The starting design is an 88-residue helical minibinder set against a RusA-like resolvase. Nothing here was measured: the structures and all effects on binding are a model's predictions.

Target sequence: MTRTLRVVAHGSPAAQGSKKAFVRGKKVALVEMNEKLPGWRAAVEAAARLAAGPTWAPIDAAVSISGEIRLRKPRTTKYPDSPAGAPDLDKLQRAIGDALTKSRVITDDARIVHWNIRKVWADNIPGADITITQEQP

Starting binder: SLRDEIIKELKKLKKLTKKIKREADKAAGGKDPFLSFLGIAFNDLAKLTQFALQYFTNYDYSDKNMILIVSNLLQAFADFIAKVKAAQ

Helices 2 and 3 of the binder lie against a target helix that presents Ala43, Ala46, Arg49 and Leu50. They also reach the target's strand residue His10 and its loops around Pro54 and Ile125. Each variant is made from the best design so far, the incumbent, and compared with it. Residues below are the binder's unless marked as the target's.

Problem. Phe80, on helix 3, rests on target Leu50. Is Phe80His expected to enhance affinity or reduce it?

Solution. It is expected to reduce it sharply, and the incumbent stays. The variant has no reliable placement on the target. Histidine, smaller and more polar than phenylalanine, is probably a poor cover for the leucine.

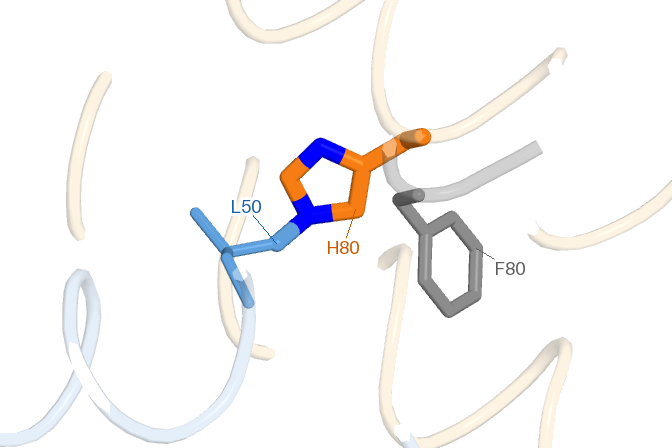
Phe80His beside target Leu50, with the old side chain gray, the new one orange and the target's residues blue. Throughout, dashed lines are the polar contacts of just the one model drawn; the discussion ignores those that don't recur across predictions.

Problem. Asp44, on helix 2, forms a salt bridge with target Arg49 and touches target Ala46 and Leu50. Would the Asp44Ala variant bind more weakly than the incumbent, or more strongly?

Solution. More weakly, by prediction, so it is set aside. Its bound position is uncertain, but alanine cannot pair with arginine, which may account for the loss.

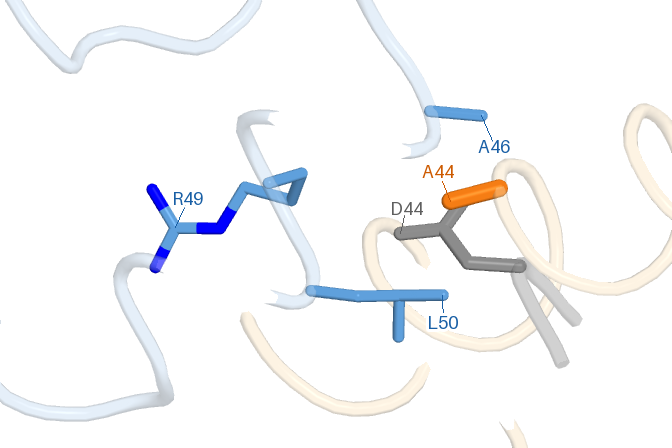
Asp44Ala with target Ala46, Arg49 and Leu50.

Problem. Leu68, on helix 3, leans on target Ile125. Would you expect Leu68Lys to loosen the binder's hold?

Solution. No, the predicted hold is about the same, and Leu68 stays. Lysine still meets target Ile125, presumably using its hydrocarbon stem in place of leucine's. Nearby, Asn65 gains a hydrogen bond to target Asn124.

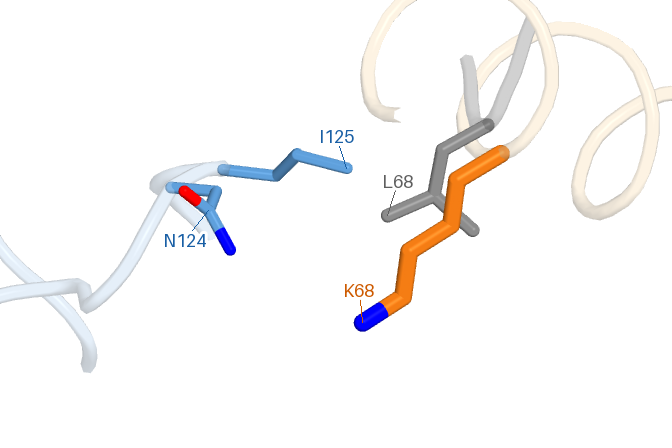
Leu68Lys near target Asn124 and Ile125.

Problem. Phe51, on helix 2, covers target Gly39, Ala42 and Ala43. Does Phe51Gln strengthen binding?

Solution. No, computed binding gets weaker, and the mutation is dropped. No dependable complex emerges. Such small target residues leave a shallow surface that likely suits a broad ring better than a flexible amide.

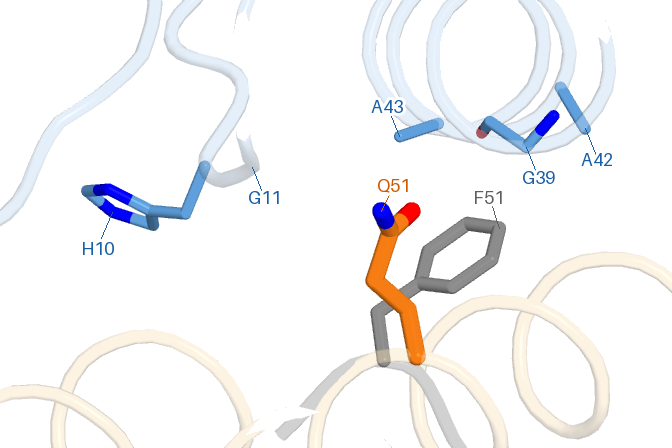
Phe51Gln with target residues including Gly39, Ala42 and Ala43.

Problem. Leu48, on helix 2, contacts target Ala46, while Ala87, on helix 3, grazes target Pro54 and Thr55. Is Leu48Ala/Ala87Leu expected to raise affinity or lower it?

Solution. It is expected to lower it greatly, and neither mutation is kept. The binder cannot be placed with confidence. Trimming Leu48 may leave a hollow, or Leu87 may crowd the target loop; the pair does not separate these effects.

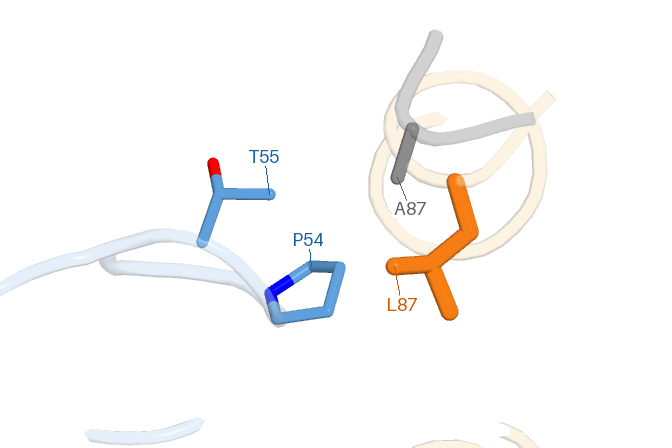
Ala87Leu by target Pro54 and Thr55, with the variant laid onto the earlier design's pose.

Problem. Ile69, on helix 3, sits against target Ile125. Would the Ile69Tyr variant bind more weakly or more strongly?

Solution. Much more strongly, the model predicts, and it becomes the incumbent. Tyrosine keeps the old contact, lies against target His10 and hydrogen-bonds to that residue's backbone. Its longer reach and polar tip plausibly let it join the target's strand and loop. Among other shifts, Leu48 gains target Ala43, while Lys47 comes near the like charge of target Arg49.

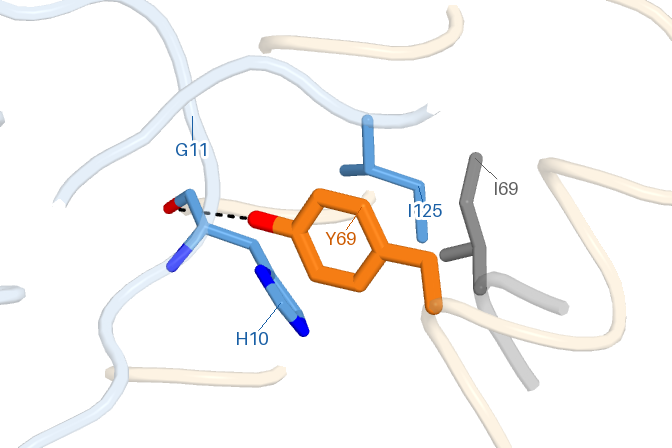
Ile69Tyr with target His10, Gly11 and Ile125.

Problem. Val84, on helix 3, touches target Pro54. Would you expect Val84Ile to loosen the hold?

Solution. Yes, the modelled hold loosens, so valine remains. Isoleucine still touches the proline, while Asn72 gains target His10 and Asn65 loses target Ile125. The extra bulk may nudge the helix, though the contacts give no clear cause.

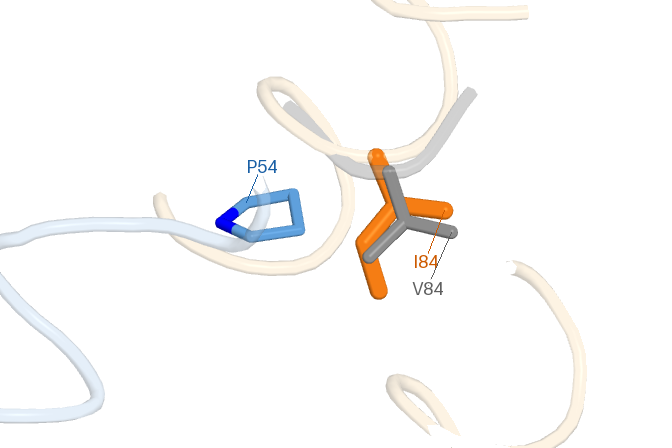
Val84Ile beside target Pro54.

Problem. On helix 2, Ala41 brushes target Leu50, and Asp44 pairs with target Arg49 while touching target Ala46 and Leu50. Does Ala41Ser/Asp44Ile strengthen binding?

Solution. No, predicted binding gets far weaker, and the incumbent stands. The bound arrangement is unresolved. Losing the salt bridge is a likely contributor, as with Asp44Ala, but a polar serine beside the target's leucine could add to the cost.

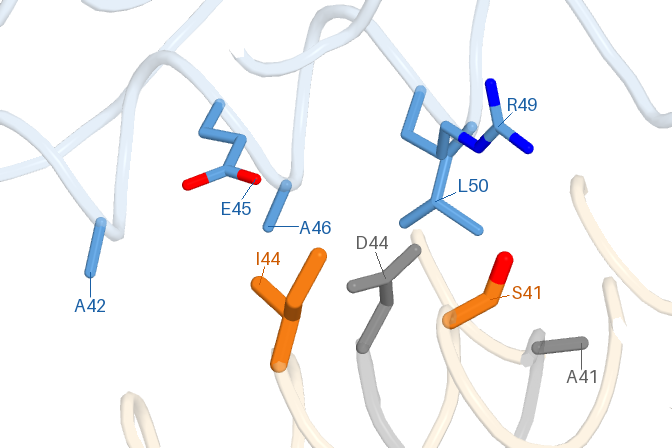
Ala41Ser/Asp44Ile facing the target helix around Ala46, Arg49 and Leu50.

Problem. Leu48 now lies over target Ala43 and Ala46. Is Leu48Pro expected to be affinity-enhancing or affinity-reducing?

Solution. It is expected to be strongly reducing and is discarded. The model finds no convincing fit. Proline lacks the backbone hydrogen a helix needs, so it probably distorts helix 2 as well as removing leucine's nonpolar bulk.

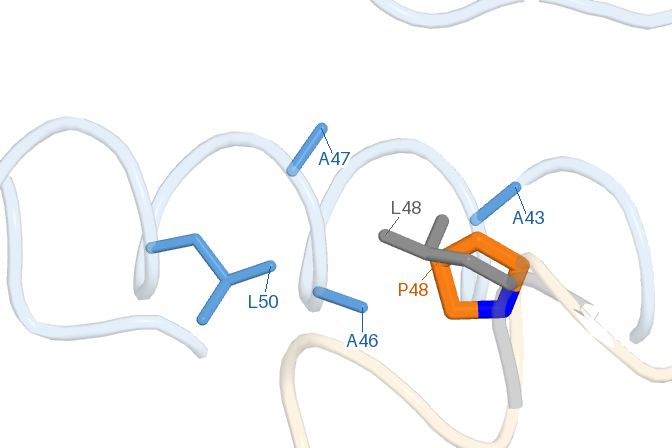
Leu48Pro, laid onto the earlier design's pose, with target Ala43, Ala46, Ala47 and Leu50.

Problem. Ile40, on helix 2, lies along target Arg49. Would the Ile40Asp variant bind more weakly than the incumbent, or more strongly?

Solution. Far more weakly, by prediction, and Ile40 is retained. Despite its opposite charge, aspartate makes no lasting contact with the arginine or any other target residue, and Tyr69 loses its hydrogen bond to target His10. This position seems to need nonpolar contact with the arginine's long stem.

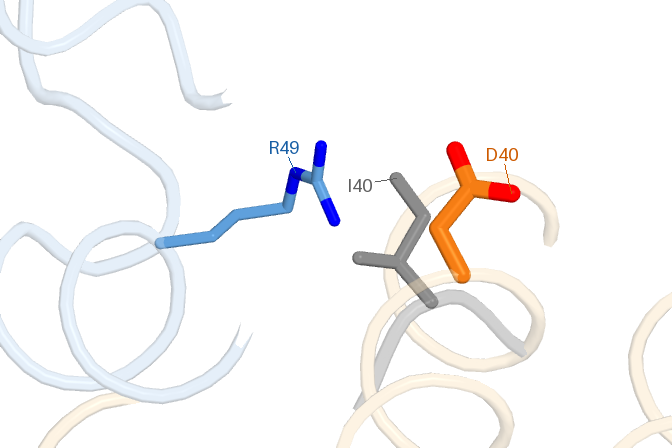
Ile40Asp next to target Arg49.

Problem. Ala24, on helix 1, and Leu53, on helix 2, make no consistent contact with the target. Would you expect Ala24Phe/Leu53Ile to loosen the hold?

Solution. No, the computed hold tightens, and both mutations enter the incumbent. Neither new residue engages the target. Elsewhere, Phe34, Phe37 and Leu45 gain target Pro54, Gly53 and Leu50 respectively, while some contacts lapse, including Tyr69's backbone hydrogen bond. Repacking within the binder may adjust its binding face, but neither mutation can be credited alone.

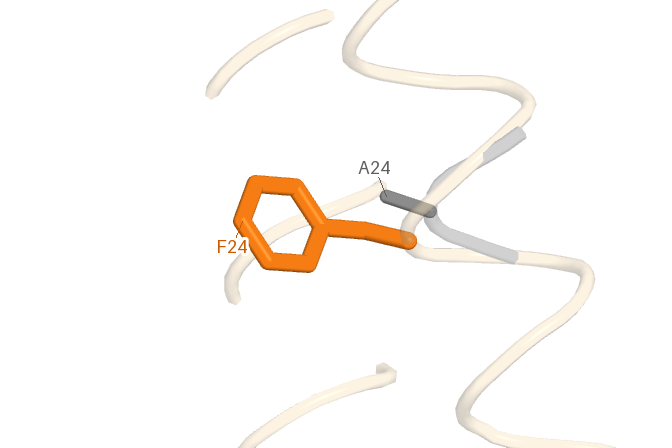
Ala24Phe, with no target residue close enough to be drawn.

Problem. Phe34, on helix 2, now meets target Pro54. Does Phe34Tyr strengthen binding?

Solution. No, modelled binding weakens, and phenylalanine stays. Tyrosine keeps the proline contact, but Lys83 loses its hydrogen bond to the backbone of target Ala51. The local contacts do not explain why the added hydroxyl is costly.

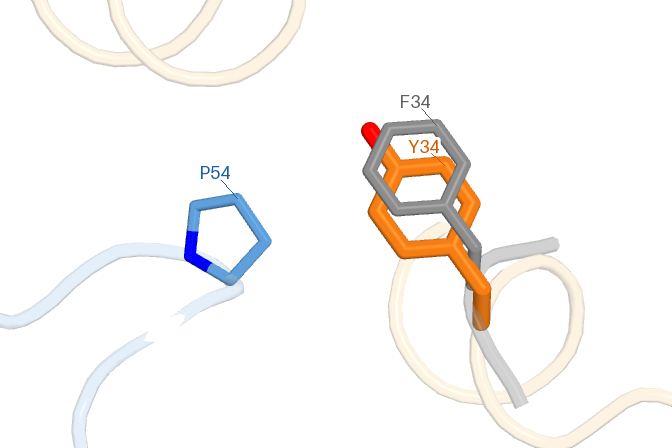
Phe34Tyr beside target Pro54.

Problem. Ala41 only skims target Leu50. Is Ala41Ile expected to enhance affinity or reduce it?

Solution. A large reduction is expected, so Ala41 remains. Isoleucine reaches target Arg49 and Leu50, but Asp44 and Leu48 both lose touch with that leucine. The branched side chain probably acts as a wedge, making its own contacts at its neighbours' expense.

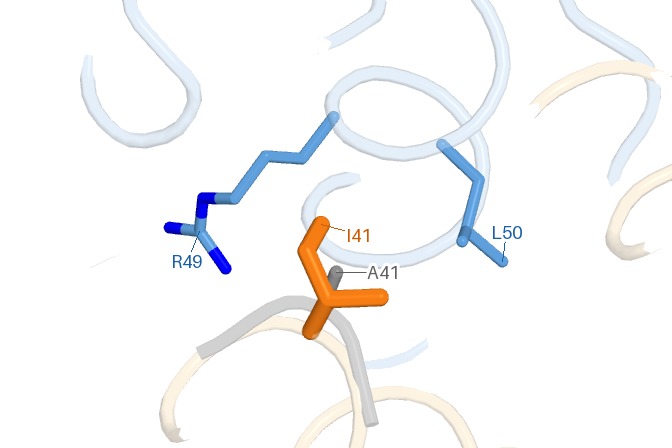
Ala41Ile with target Arg49 and Leu50.

Problem. In the incumbent, Tyr55 on helix 2 rests against target Pro126. Would the Tyr55Glu variant bind more weakly or more strongly?

Solution. More strongly, the model predicts, making it the new incumbent. Glutamate settles against target Gly11 and Ser12, hydrogen-bonds to the serine's backbone and side chain, and forms a salt bridge with target Arg72. Phe51 also gains target Gly11 and Trp40. Matching a carboxylate to these polar loops apparently outweighs some lost contact with target Leu50 and Pro54.

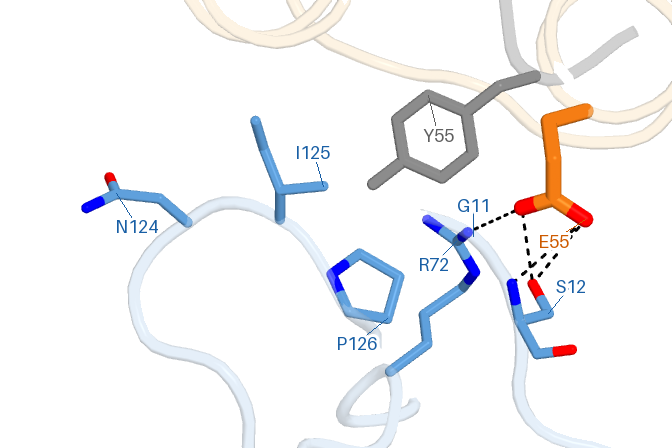
Tyr55Glu among target residues including Gly11, Ser12, Arg72 and Pro126.

Problem. Asp60, in a loop, has no regular partner on the target, while Leu68 contacts target Ile125. Would you expect Asp60Glu/Leu68Met to loosen the hold?

Solution. No, the predicted hold is essentially unchanged, and the pair is not adopted. Glu60 just grazes target Arg72, and Met68 keeps the isoleucine contact. As with lysine, a long side chain seems sufficient at position 68.

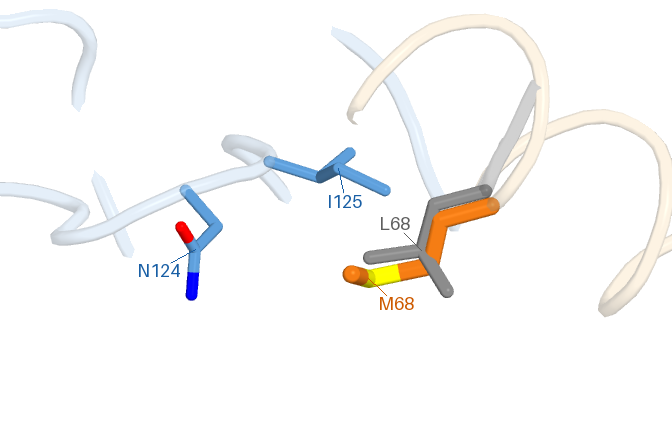
Leu68Met near target Asn124 and Ile125.

Problem. Asp44 still bridges to target Arg49 and touches target Ala46 and Leu50, while Leu48 covers target Ala43 and Ala46. Does Asp44Gly/Leu48His strengthen binding?

Solution. No, computed binding gets much weaker, and the incumbent holds. The salt bridge is gone, Gly44 scarcely reaches target Ala46, and His48 only brushes target His10 and Ala43. Glycine may destabilise the helix and histidine may suit the alanine patch poorly, but their shares are unknown.

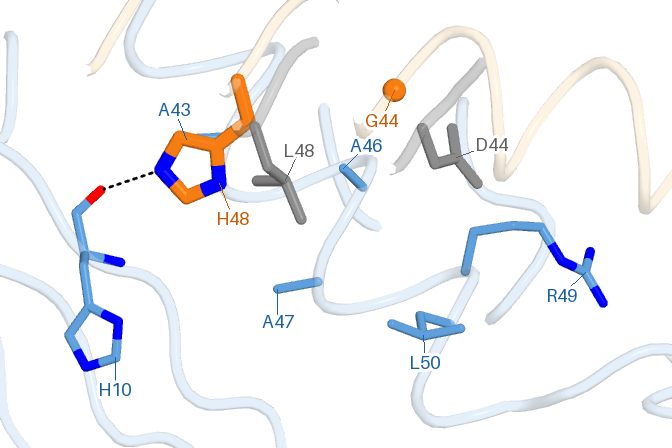
Asp44Gly/Leu48His with target residues including His10, Ala43, Ala46 and Arg49.

Problem. Asp60 remains without a steady target contact in its loop. Is Asp60Asn expected to raise affinity or lower it?

Solution. It is expected to do neither, and aspartate stays. Asparagine also leaves the target alone, and no other contacts change, suggesting that this charge matters little.

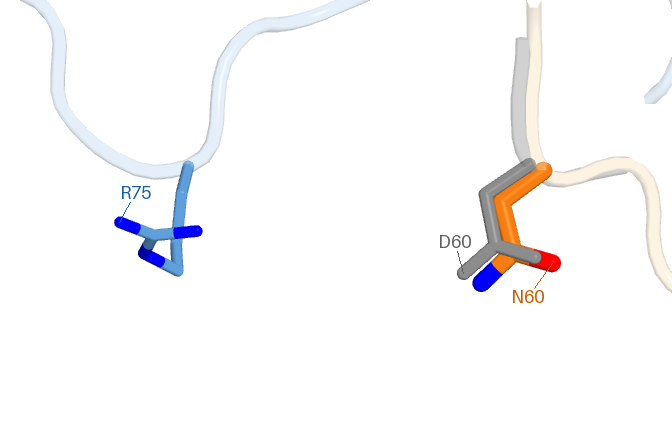
Asp60Asn with target Arg75.

Problem. Glu55 touches target Gly11, hydrogen-bonds to target Ser12 and pairs with target Arg72. Would the Glu55Leu variant bind more weakly or more strongly?

Solution. Far more weakly, by prediction, so glutamate is kept. Leucine makes only glancing contact with the serine, and Phe51 loses target Gly11 and Trp40. Together with Tyr55Glu, this suggests that the site rewards charge and hydrogen bonding over hydrophobic bulk.

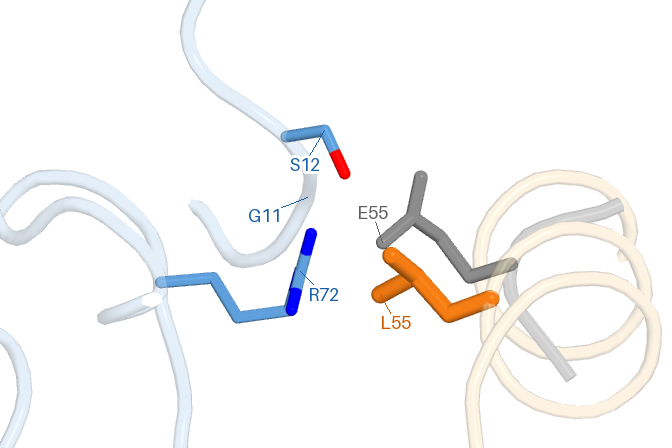
Glu55Leu with target Gly11, Ser12 and Arg72.

Problem. Phe77, on helix 3, touches target Leu50. Would you expect Phe77Arg to loosen the hold?

Solution. No, the modelled hold is roughly equal, and the incumbent is unchanged. Arginine finds no stable partner on the target. Phe80 and Val84 lose target Gly53 and Pro54 respectively, while Phe34 gains target Pro54 and Leu45 gains target Leu50. Helix 2 may be making up for what helix 3 gives away.

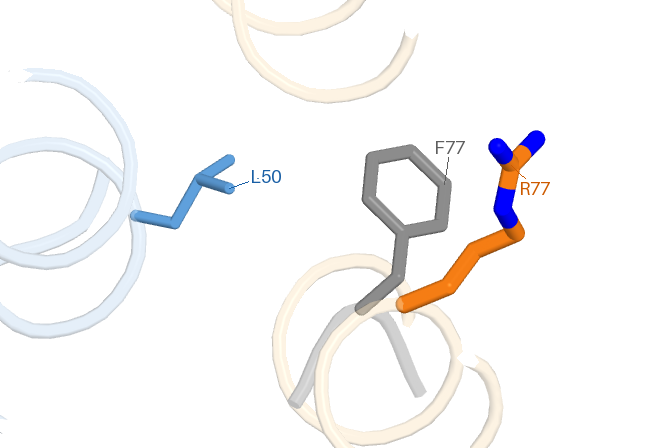
Phe77Arg beside target Leu50.

The best design overall carries Ala24Phe/Leu53Ile/Tyr55Glu/Ile69Tyr. It is predicted to bind far better than the start, with a confidently modelled interface.

Final binder: SLRDEIIKELKKLKKLTKKIKREFDKAAGGKDPFLSFLGIAFNDLAKLTQFAIQEFTNYDYSDKNMILYVSNLLQAFADFIAKVKAAQ

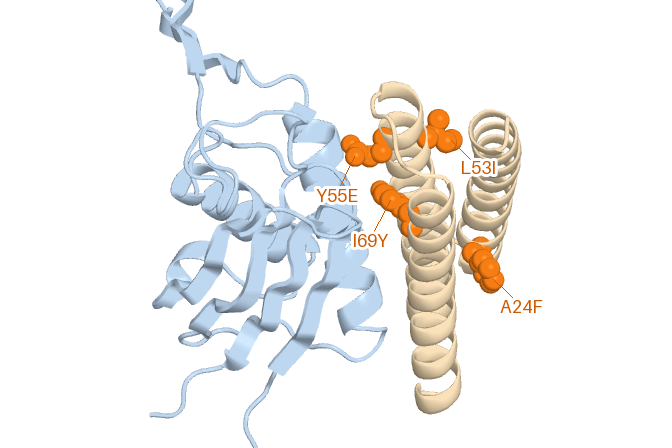
The whole final complex, with the target pale blue, the binder pale orange and the side chains that differ from the start as orange spheres.

Along the target helix, the predictions favor closely fitted nonpolar side chains around a salt bridge. Phe51 and Leu48 cover the target's glycine and alanine patch, Phe80 covers target Leu50, and target Arg49 takes hydrophobic contact from Ile40 and a negative charge from Asp44. At the neighbouring strand and loops, they favor side chains that can hydrogen-bond: tyrosine at 69, spanning target His10 and Ile125, and glutamate at 55, engaging target Ser12 and Arg72. Away from the interface, Phe24 and Ile53 are favored as a pair.

Positions 60, 68 and 77 appear tolerant of the changes tried. The predictions argue against added bulk at 41 or 84, tyrosine at 34, proline at 48, polar replacements at 40, 51 or 80, and removing the acid at 44 or 55.